# Mutational analysis of a nanobody against a bacterial DUF4258 protein

The starting design was a 124-residue nanobody (VHH) modelled against a bacterial DUF4258 domain-containing protein, with its CDR3 loop lying along a target strand. All structures and binding outcomes described here were computed rather than measured.

Target sequence: MERLFWTKHSEAKMSFYHLSKQRVQRVLHTPKRIEEGIAPNTIAIMQVAGSQKHPYEIWVMLQETKTRRKIISAWRYPGRTKPGQPLPEEILREIREVRI

Starting nanobody sequence: AVQLQASGGGFVQPGGSLRLSCAASGFTVSTSLMGWFRQAPGKEREFVSYIYDRLNFTYYADSVKGRFTISRDNSKNTVYLQMNSLRAEDTATYYCAKVRSLSTDGNRALIDYWGQGTQVTVSS

Here is the predicted structure of the unmutated complex.
Amino acid sequence: MERLFWTKHSEAKMSFYHLSKQRVQRVLHTPKRIEEGIAPNTIAIMQVAGSQKHPYEIWVMLQETKTRRKIISAWRYPGRTKPGQPLPEEILREIREVRI
Amino acid sequence: AVQLQASGGGFVQPGGSLRLSCAASGFTVSTSLMGWFRQAPGKEREFVSYIYDRLNFTYYADSVKGRFTISRDNSKNTVYLQMNSLRAEDTATYYCAKVRSLSTDGNRALIDYWGQGTQVTVSS
Repeated sequence: MERLFWTKHSEAKMSFYHLSKQRVQRVLHTPKRIEEGIAPNTIAIMQVAGSQKHPYEIWVMLQETKTRRKIISAWRYPGRTKPGQPLPEEILREIREVRI
Repeated sequence: AVQLQASGGGFVQPGGSLRLSCAASGFTVSTSLMGWFRQAPGKEREFVSYIYDRLNFTYYADSVKGRFTISRDNSKNTVYLQMNSLRAEDTATYYCAKVRSLSTDGNRALIDYWGQGTQVTVSS
């Protein structure tokens, strides 16, 4: 198993969105959606969450290196994104603004 | 330039096996989201399997689960599809692809590059 490294940016985002490390790791194991990121060797990974009445998505930005896997951001997106449609600008902004 | 060369198709009897290969150039398979798709005559192209090596992620269409296995050899920059217990319904042109975006709850993927197809024909 590759070691997980949690950047300061990701920890700040997780605190803001009330996301535990365990919750983020669950997204990595059972993703519903995977998107190529913009920065080199990055991907955005999503899992559906919440209920039909209060839907949201959990998004995680990951950067891979030869020796470790960095969690570089994570957030909650209210609602459901639709496969095959452009991502909402809110999500694109998060993907574009990821620090490495 | 990006190229994807699929090979290994052929004629096979029901219950037989084939192994497809997809050699990639112009990008690195081990850090890319890769997939196999197929298209039977008169039908829409459909996903068969996905692989993203860095997450140990593989995913299969329900129609091929337990019979097909996707894998890769990073030293050869190549993706494979081992197809066992082949059925007439598996007859199609098979395509490999570099995938930009995928969803596991649907058959929607955004594809960066398609390979040329290789024909698989399962008939007695």

Numbering is sequential along each chain and follows no antibody scheme. Residues belong to the nanobody unless marked as the target's.

In CDR3, R100, L102 and T104 paired through backbone hydrogen bonds with target E36, I34 and K32, respectively. K98 formed a salt bridge with target E36, and R108 rested on target P83 and G84. L33 in CDR1 and Y52, L55 and F57 in CDR2 covered a hydrophobic patch comprising target P31, I34, I43, I45 and L62. R54 formed salt bridges with target E2 and E64.

Each candidate was built from and compared with the reference, meaning the best design up to that point.

## Candidate 1: L33R and S101T

L33 had packed against target I34, and S101 had hydrogen-bonded to target E35. L33R with S101T made for a far worse predicted binder. The nanobody could not be placed reliably, so no new contacts could be assigned. A charge beside the hydrophobic patch or added branching in the paired CDR3 segment may have been responsible.

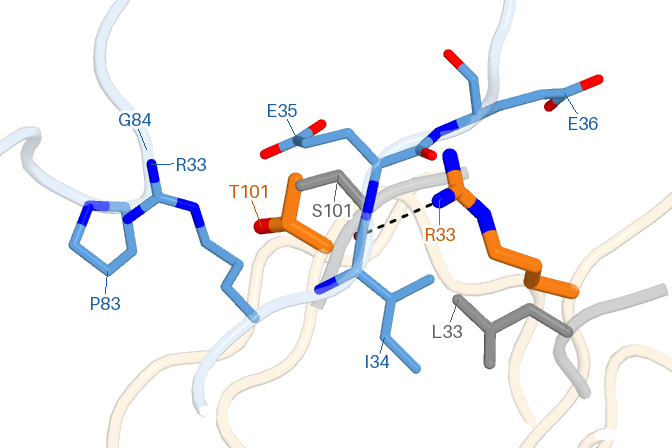
S101T and L33R are shown with old side chains in gray, new ones in orange and target R33, I34, E35 and E36 in blue. The close-ups each come from a single predicted structure, whose polar contacts are dashed; the text counts only contacts that most of the models share.

## Candidate 2: L33Q, N107S and L110S

L33Q replaced the leucine on target I34, while N107S and L110S altered CDR3 residues without a stable target contact. The predicted change in binding was an increase, and this candidate became the reference.

Q33 lay against target I43, S110 grazed target G84 and S107 remained free. Y50 gained packing on target I34 and T104 engaged target P31, although L55 and L102 lost some hydrophobic contact. Glutamine may have let its neighbors settle more favorably, but its effect was not separated from that of the serines.

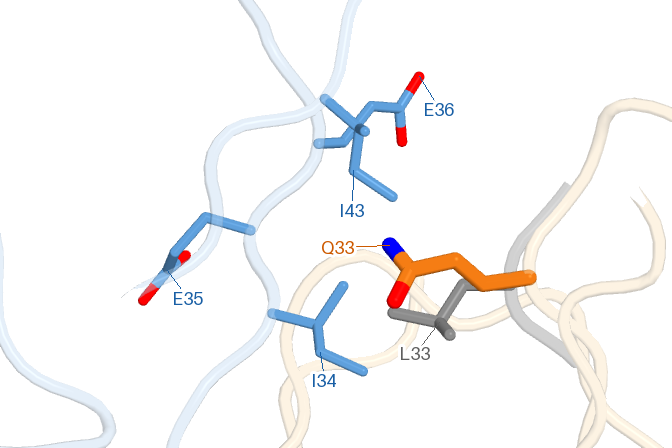
L33Q is shown with target I34, E35, E36 and I43.

## Candidate 3: V99A, L102I and D105E

Within CDR3, V99 had grazed target E36, L102 had paired with the backbone of target I34, and D105 had formed a salt bridge with target K32. The variant carrying V99A, L102I and D105E was predicted to perform worse than the reference. I102 kept the pairing and added packing on target I34, but the salt bridge disappeared, as did the packing of Q33 and Y50. Any of these losses could have contributed.

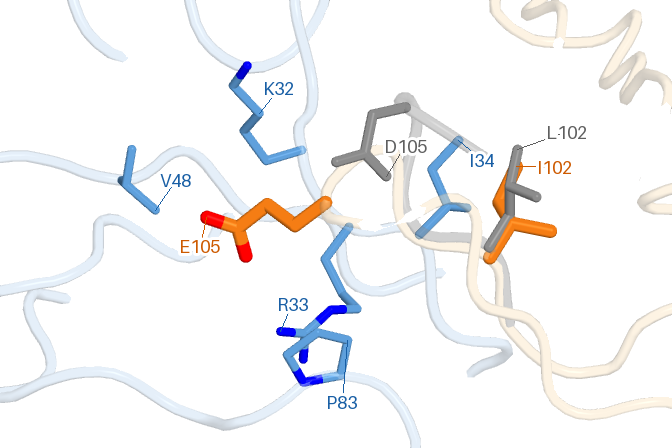
L102I and D105E are shown with target K32, R33, I34, V48 and P83.

## Candidate 4: V99A and L102I

V99A and L102I, beside target E36 and I34, were next applied without D105E. Owing to this pair, the modelled complex weakened. I102 retained its backbone pairing, but A99 lost contact, Q33 left target I43 and F57 left target P31. The pair was thus unfavorable by itself, perhaps because altered branching near the backbone changed how CDR3 sat.

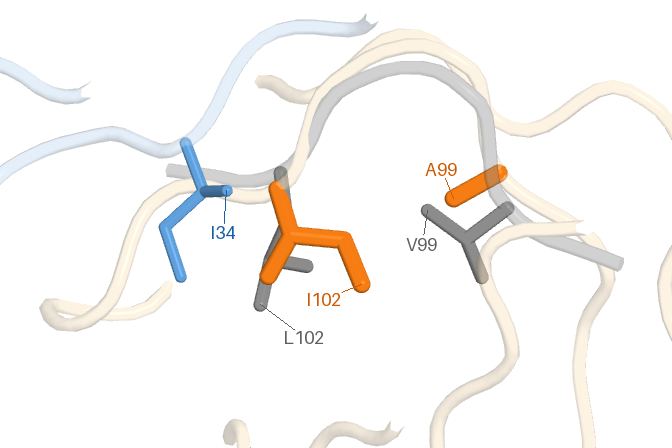
L102I and V99A are shown with target I34.

## Candidate 5: S101N, R108Q and S110D

S101 had hydrogen-bonded to target E35, R108 had rested on target P83, and S110 had brushed target G84. With S101N, R108Q and S110D, the predicted complex seemed far more loosely bound. The new residues kept or extended those contacts, leaving the decline without a local explanation. Elsewhere, Q33 left target I43 and the R54 backbone lost its hydrogen bond to target R69, suggesting a wider adjustment.

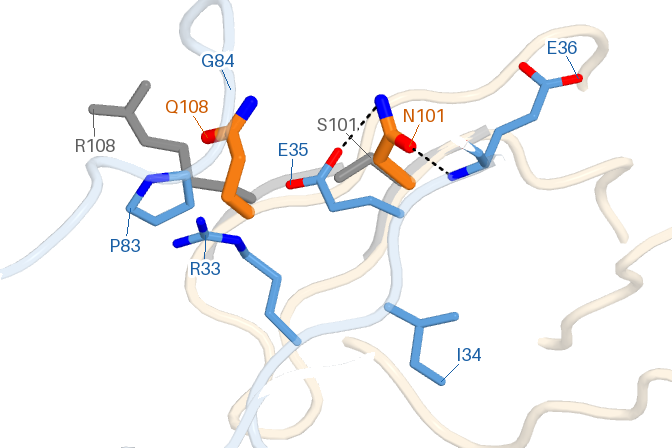
S101N and R108Q are shown with target E35, E36, P83 and G84.

## Candidate 6: Q33V, T104Q and R108F

Q33 had contacted target I43, and R108 had contacted target P83. T104 had nestled against target P31, K32 and I34, hydrogen-bonding to the backbone of the first two. Q33V, T104Q and R108F made for a much poorer binder in the prediction.

F108 still covered the target loop, but V33 scarcely reached the hydrophobic patch. Q104 kept the main-chain pairing without threonine's side-chain hydrogen bonds. The missing hydroxyl and the shorter reach of valine were both plausible causes.

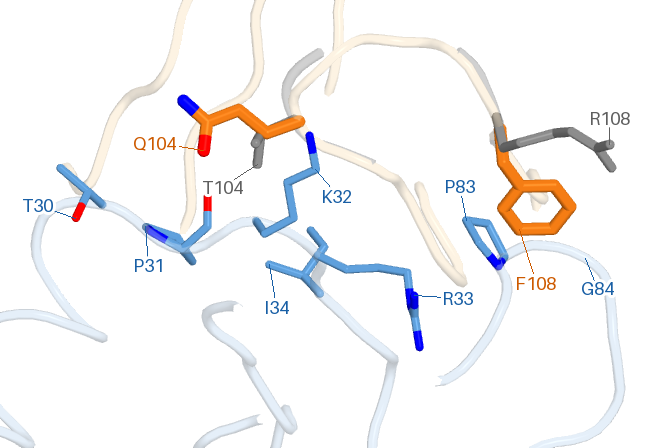
T104Q and R108F are shown with target P31, K32, I34, P83 and G84.

## Candidate 7: S101T, S103M and D105G

S101 had bonded to target E35, S103 had lightly touched target K32, R33 and P83, and D105 had paired with the charge of target K32. For S101T, S103M and D105G, the computed change in binding was a large decrease. The nanobody shifted, the hydrogen bond and salt bridge vanished, and Q33 and Y52 both left target I43. M103 made only glancing contacts. Glycine's flexibility and the added bulk nearby may together have reshaped CDR3.

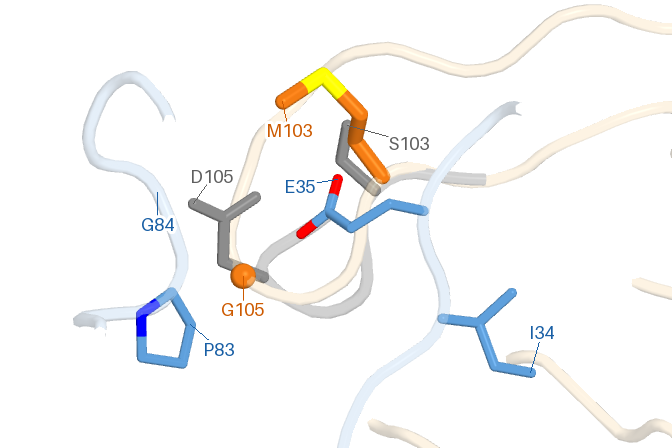
D105G and S103M are shown with target I34, E35, P83 and G84, with the old binder superposed on the new pose.

## Candidate 8: Y52H and L102E

Y52 had packed against target I43, and the L102 backbone had paired with target I34. The variant with Y52H and L102E was predicted to perform far worse than the reference. No dependable binding geometry emerged. Both mutations increased polarity at a hydrophobic surface, and the glutamate may also have been repelled by target E35 and E36.

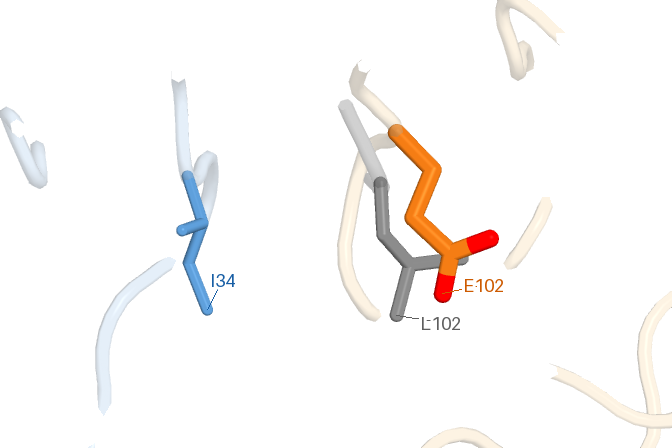
L102E is shown with target I34.

## Candidate 9: L55W, F57D and L102W

L55 had contacted target L62 and R69, F57 had covered target L28, P31 and I34, and L102 had paired with target I34. Owing to L55W, F57D and L102W, the modelled complex weakened greatly.

W102 kept its pairing, W55 lay among the polar target residues E64, T67, R68 and R69, and D57 formed a salt bridge with target R69. Both CDR2 positions had left the hydrophobic patch, and their new polar interactions probably could not repay the lost burial.

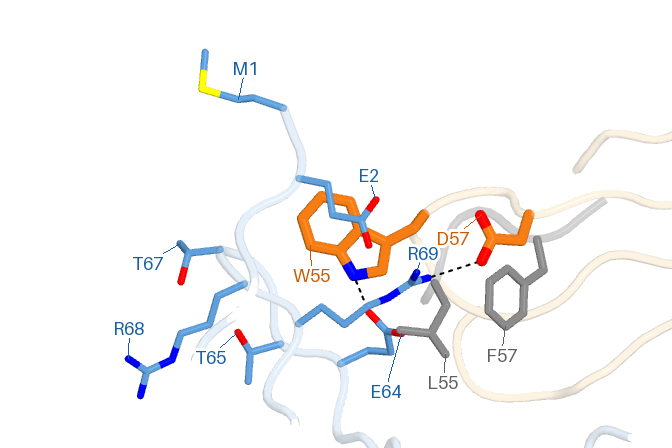
L55W and F57D are shown with target E64, T67, R68 and R69, with the old binder superposed on the new pose.

## Candidate 10: Q33R, S103D and S110K

Q33 had rested on target I43, whereas S103 had only skimmed target K32, R33 and P83, and S110 target G84. With Q33R, S103D and S110K, the computed complex seemed much more loosely bound. This was despite new salt bridges from binder R33 to target E36 and from D103 to target R33. The contacts did not explain the decline, although the cost of stripping water from charged groups can exceed the gain from pairing them.

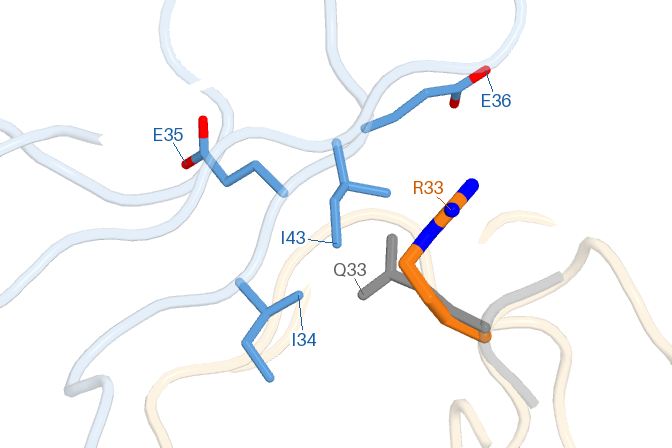
Q33R is shown with target I34, E35, E36 and I43.

## Candidate 11: T28D, S103Y and T104G

T28 in CDR1 had no lasting contact, S103 had only light ones, and T104 had engaged target P31, K32 and I34. T28D, S103Y and T104G made for a far worse predicted binder. D28 stayed free and Y103 packed against target K32, R33 and P83, while G104 retained only the backbone pairing. As in candidate 6, losing the threonine side chain was a likely, though unisolated, contributor.

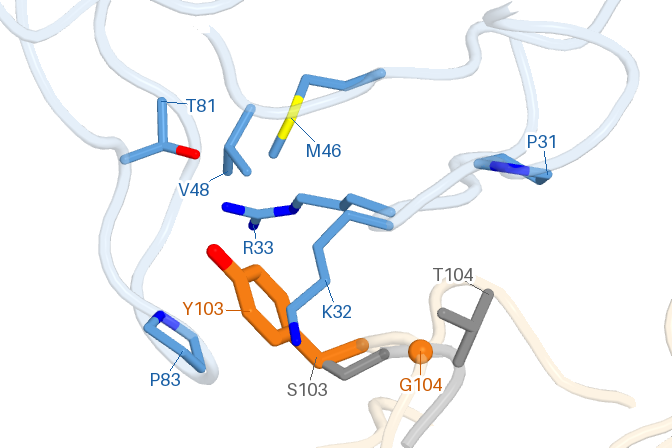
T104G and S103Y are shown with target P31, K32, R33 and P83.

## Candidate 12: R100D, L102M and T104E

R100, L102 and T104 had supplied the backbone pairing with target E36, I34 and K32. For R100D, L102M and T104E, predicted binding showed a large decrease. The complex could not be modelled with confidence. Aspartate would have faced the like charge of target E36, and glutamate could hardly have reproduced threonine's close hydrogen bonds, so the pairing may have been destabilized at both ends.

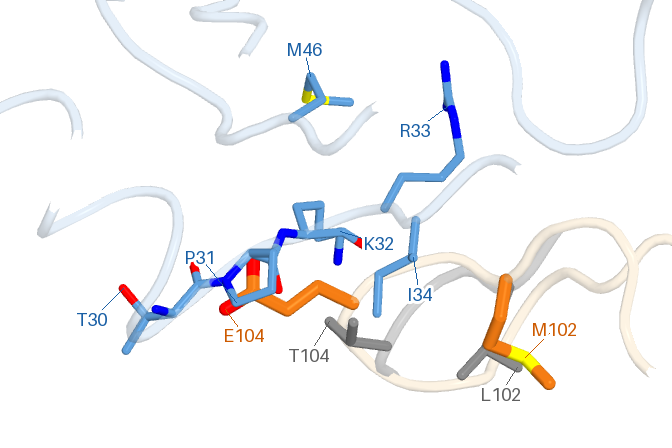
T104E and L102M are shown with target P31, K32, R33 and I34, with the variant superposed on the earlier design's pose.

## Candidate 13: F57I, R100H and L102W

F57 had spanned target L28, P31 and I34, while R100 and L102 had paired with the target strand. The variant bearing F57I, R100H and L102W performed far below the reference in the prediction. H100 and W102 kept their backbone bonds, but I57 reached only target P31, and T104 withdrew from target P31 and I34. Together with candidate 9, this suggested a need for the aromatic ring at position 57, although both candidates also contained L102W.

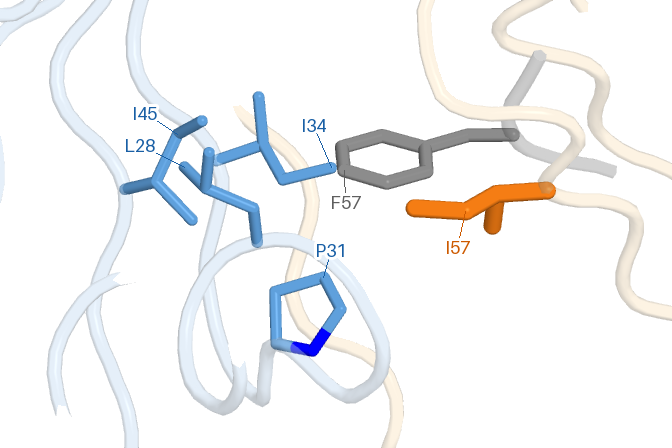
F57I is shown with target L28, P31, I34 and I45.

## Candidate 14: V29F and D105E

V29 in CDR1 had no stable contact, and D105 had formed a salt bridge with target K32. Owing to V29F and D105E, the modelled complex strengthened, and this candidate became the reference.

The longer E105 bridged to target R80 instead, and F29 remained off the interface. L55 moved from target L62 and R69 to target L28 and I45, and S101 exchanged its hydrogen bond to target E35 for packing. The gain may have reflected the new charge pair or an indirect effect of F29 on the loops, as neither mutation was tested alone.

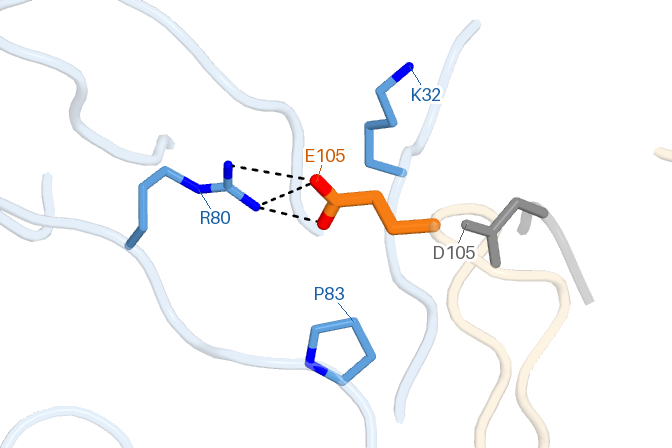
D105E is shown with target K32, R80 and P83, with the old binder superposed on the new pose.

## Candidate 15: T31H and R54K

T31 in CDR1 had grazed target N41 and E64. R54 had formed a salt bridge with target E64 while lying near the like charge of target R69. With T31H and R54K, the predicted complex seemed about as tightly bound, and the reference was retained. H31 packed against target N41 and E64 and bonded to the latter's backbone, whereas K54 lost the salt bridge but avoided the close like charge. Gains and losses may have cancelled.

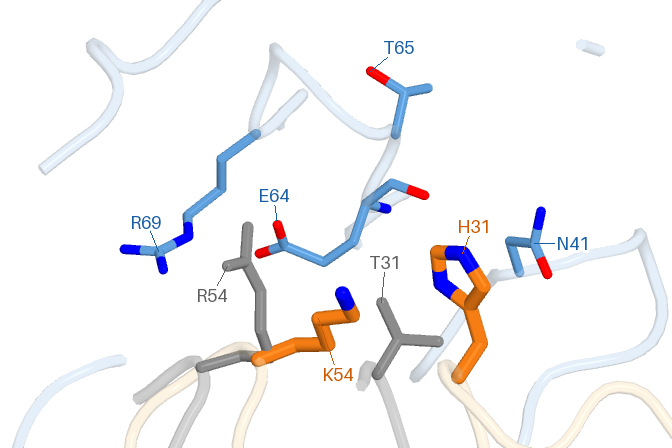
R54K and T31H are shown with target N41, E64, T65 and R69.

## Candidate 16: N56D, S103Q and I111V

N56 in CDR2 had brushed target M1. In CDR3, S103 had rested on target P83 and I111 had no persistent contact. N56D, S103Q and I111V made for a better predicted binder, and all were retained.

Q103 packed against target R33 and P83 and hydrogen-bonded to target R33 and the backbone of target G84. D56 and V111 made no stable contacts, and E105 lost its bridge to target R80. Glutamine's link between the target's strand and loop was the most visible possible explanation, but indirect effects of the other mutations were not excluded.

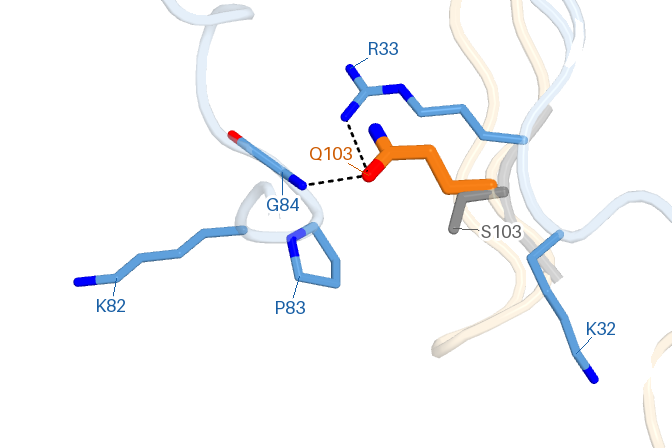
S103Q is shown with target K32, R33, K82, P83 and G84.

## Final design and the target's preferences

Candidate 16 was the best design overall and was predicted to bind far better than the starting nanobody, with a confidently modelled interface. It carried V29F, L33Q, N56D, S103Q, D105E, N107S, L110S and I111V.

Final nanobody sequence: AVQLQASGGGFVQPGGSLRLSCAASGFTFSTSQMGWFRQAPGKEREFVSYIYDRLDFTYYADSVKGRFTISRDNSKNTVYLQMNSLRAEDTATYYCAKVRSLQTEGSRASVDYWGQGTQVTVSS

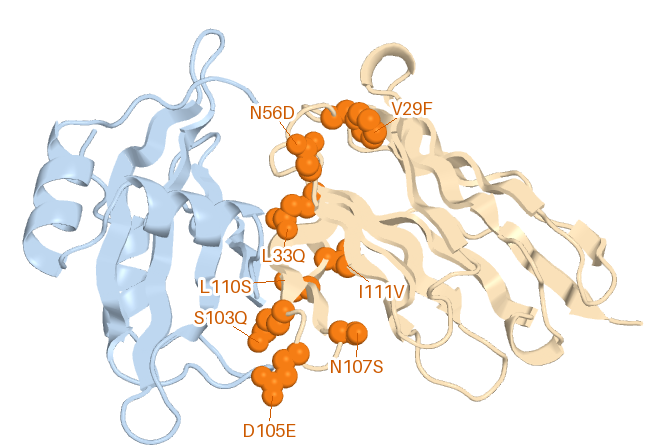
The final complex is shown with the target in pale blue, the binder in pale orange and side chains that differ from the start as orange spheres.

The predictions favored a CDR3 that paired with target K32, I34 and E36 through T104, L102 and R100, with the positive charges of K98 and R100 beside target E36. Every candidate that changed any of positions 99 to 102, or 104, fared worse, even when the backbone bonds survived. At position 103, a long, neutral hydrogen-bonding side chain accompanied improvement, whereas methionine, aspartate and tyrosine did not. E105 and R108 completed the contact around target P83.

On the hydrophobic patch, the predictions favored aromatic Y50, Y52 and F57, aliphatic L55 and neutral Q33, with basic R54 at the rim near target E2 and E64. They disfavored candidates with arginine at position 33, acidic residues at 57, 100, 102 or 104, or tryptophan at 55 or 102. Because mutations were made in groups, these preferences remained inferences. Overall, the predictions favored preserving the strand pairing and hydrophobic cover, and added salt bridges were no reliable sign of improvement.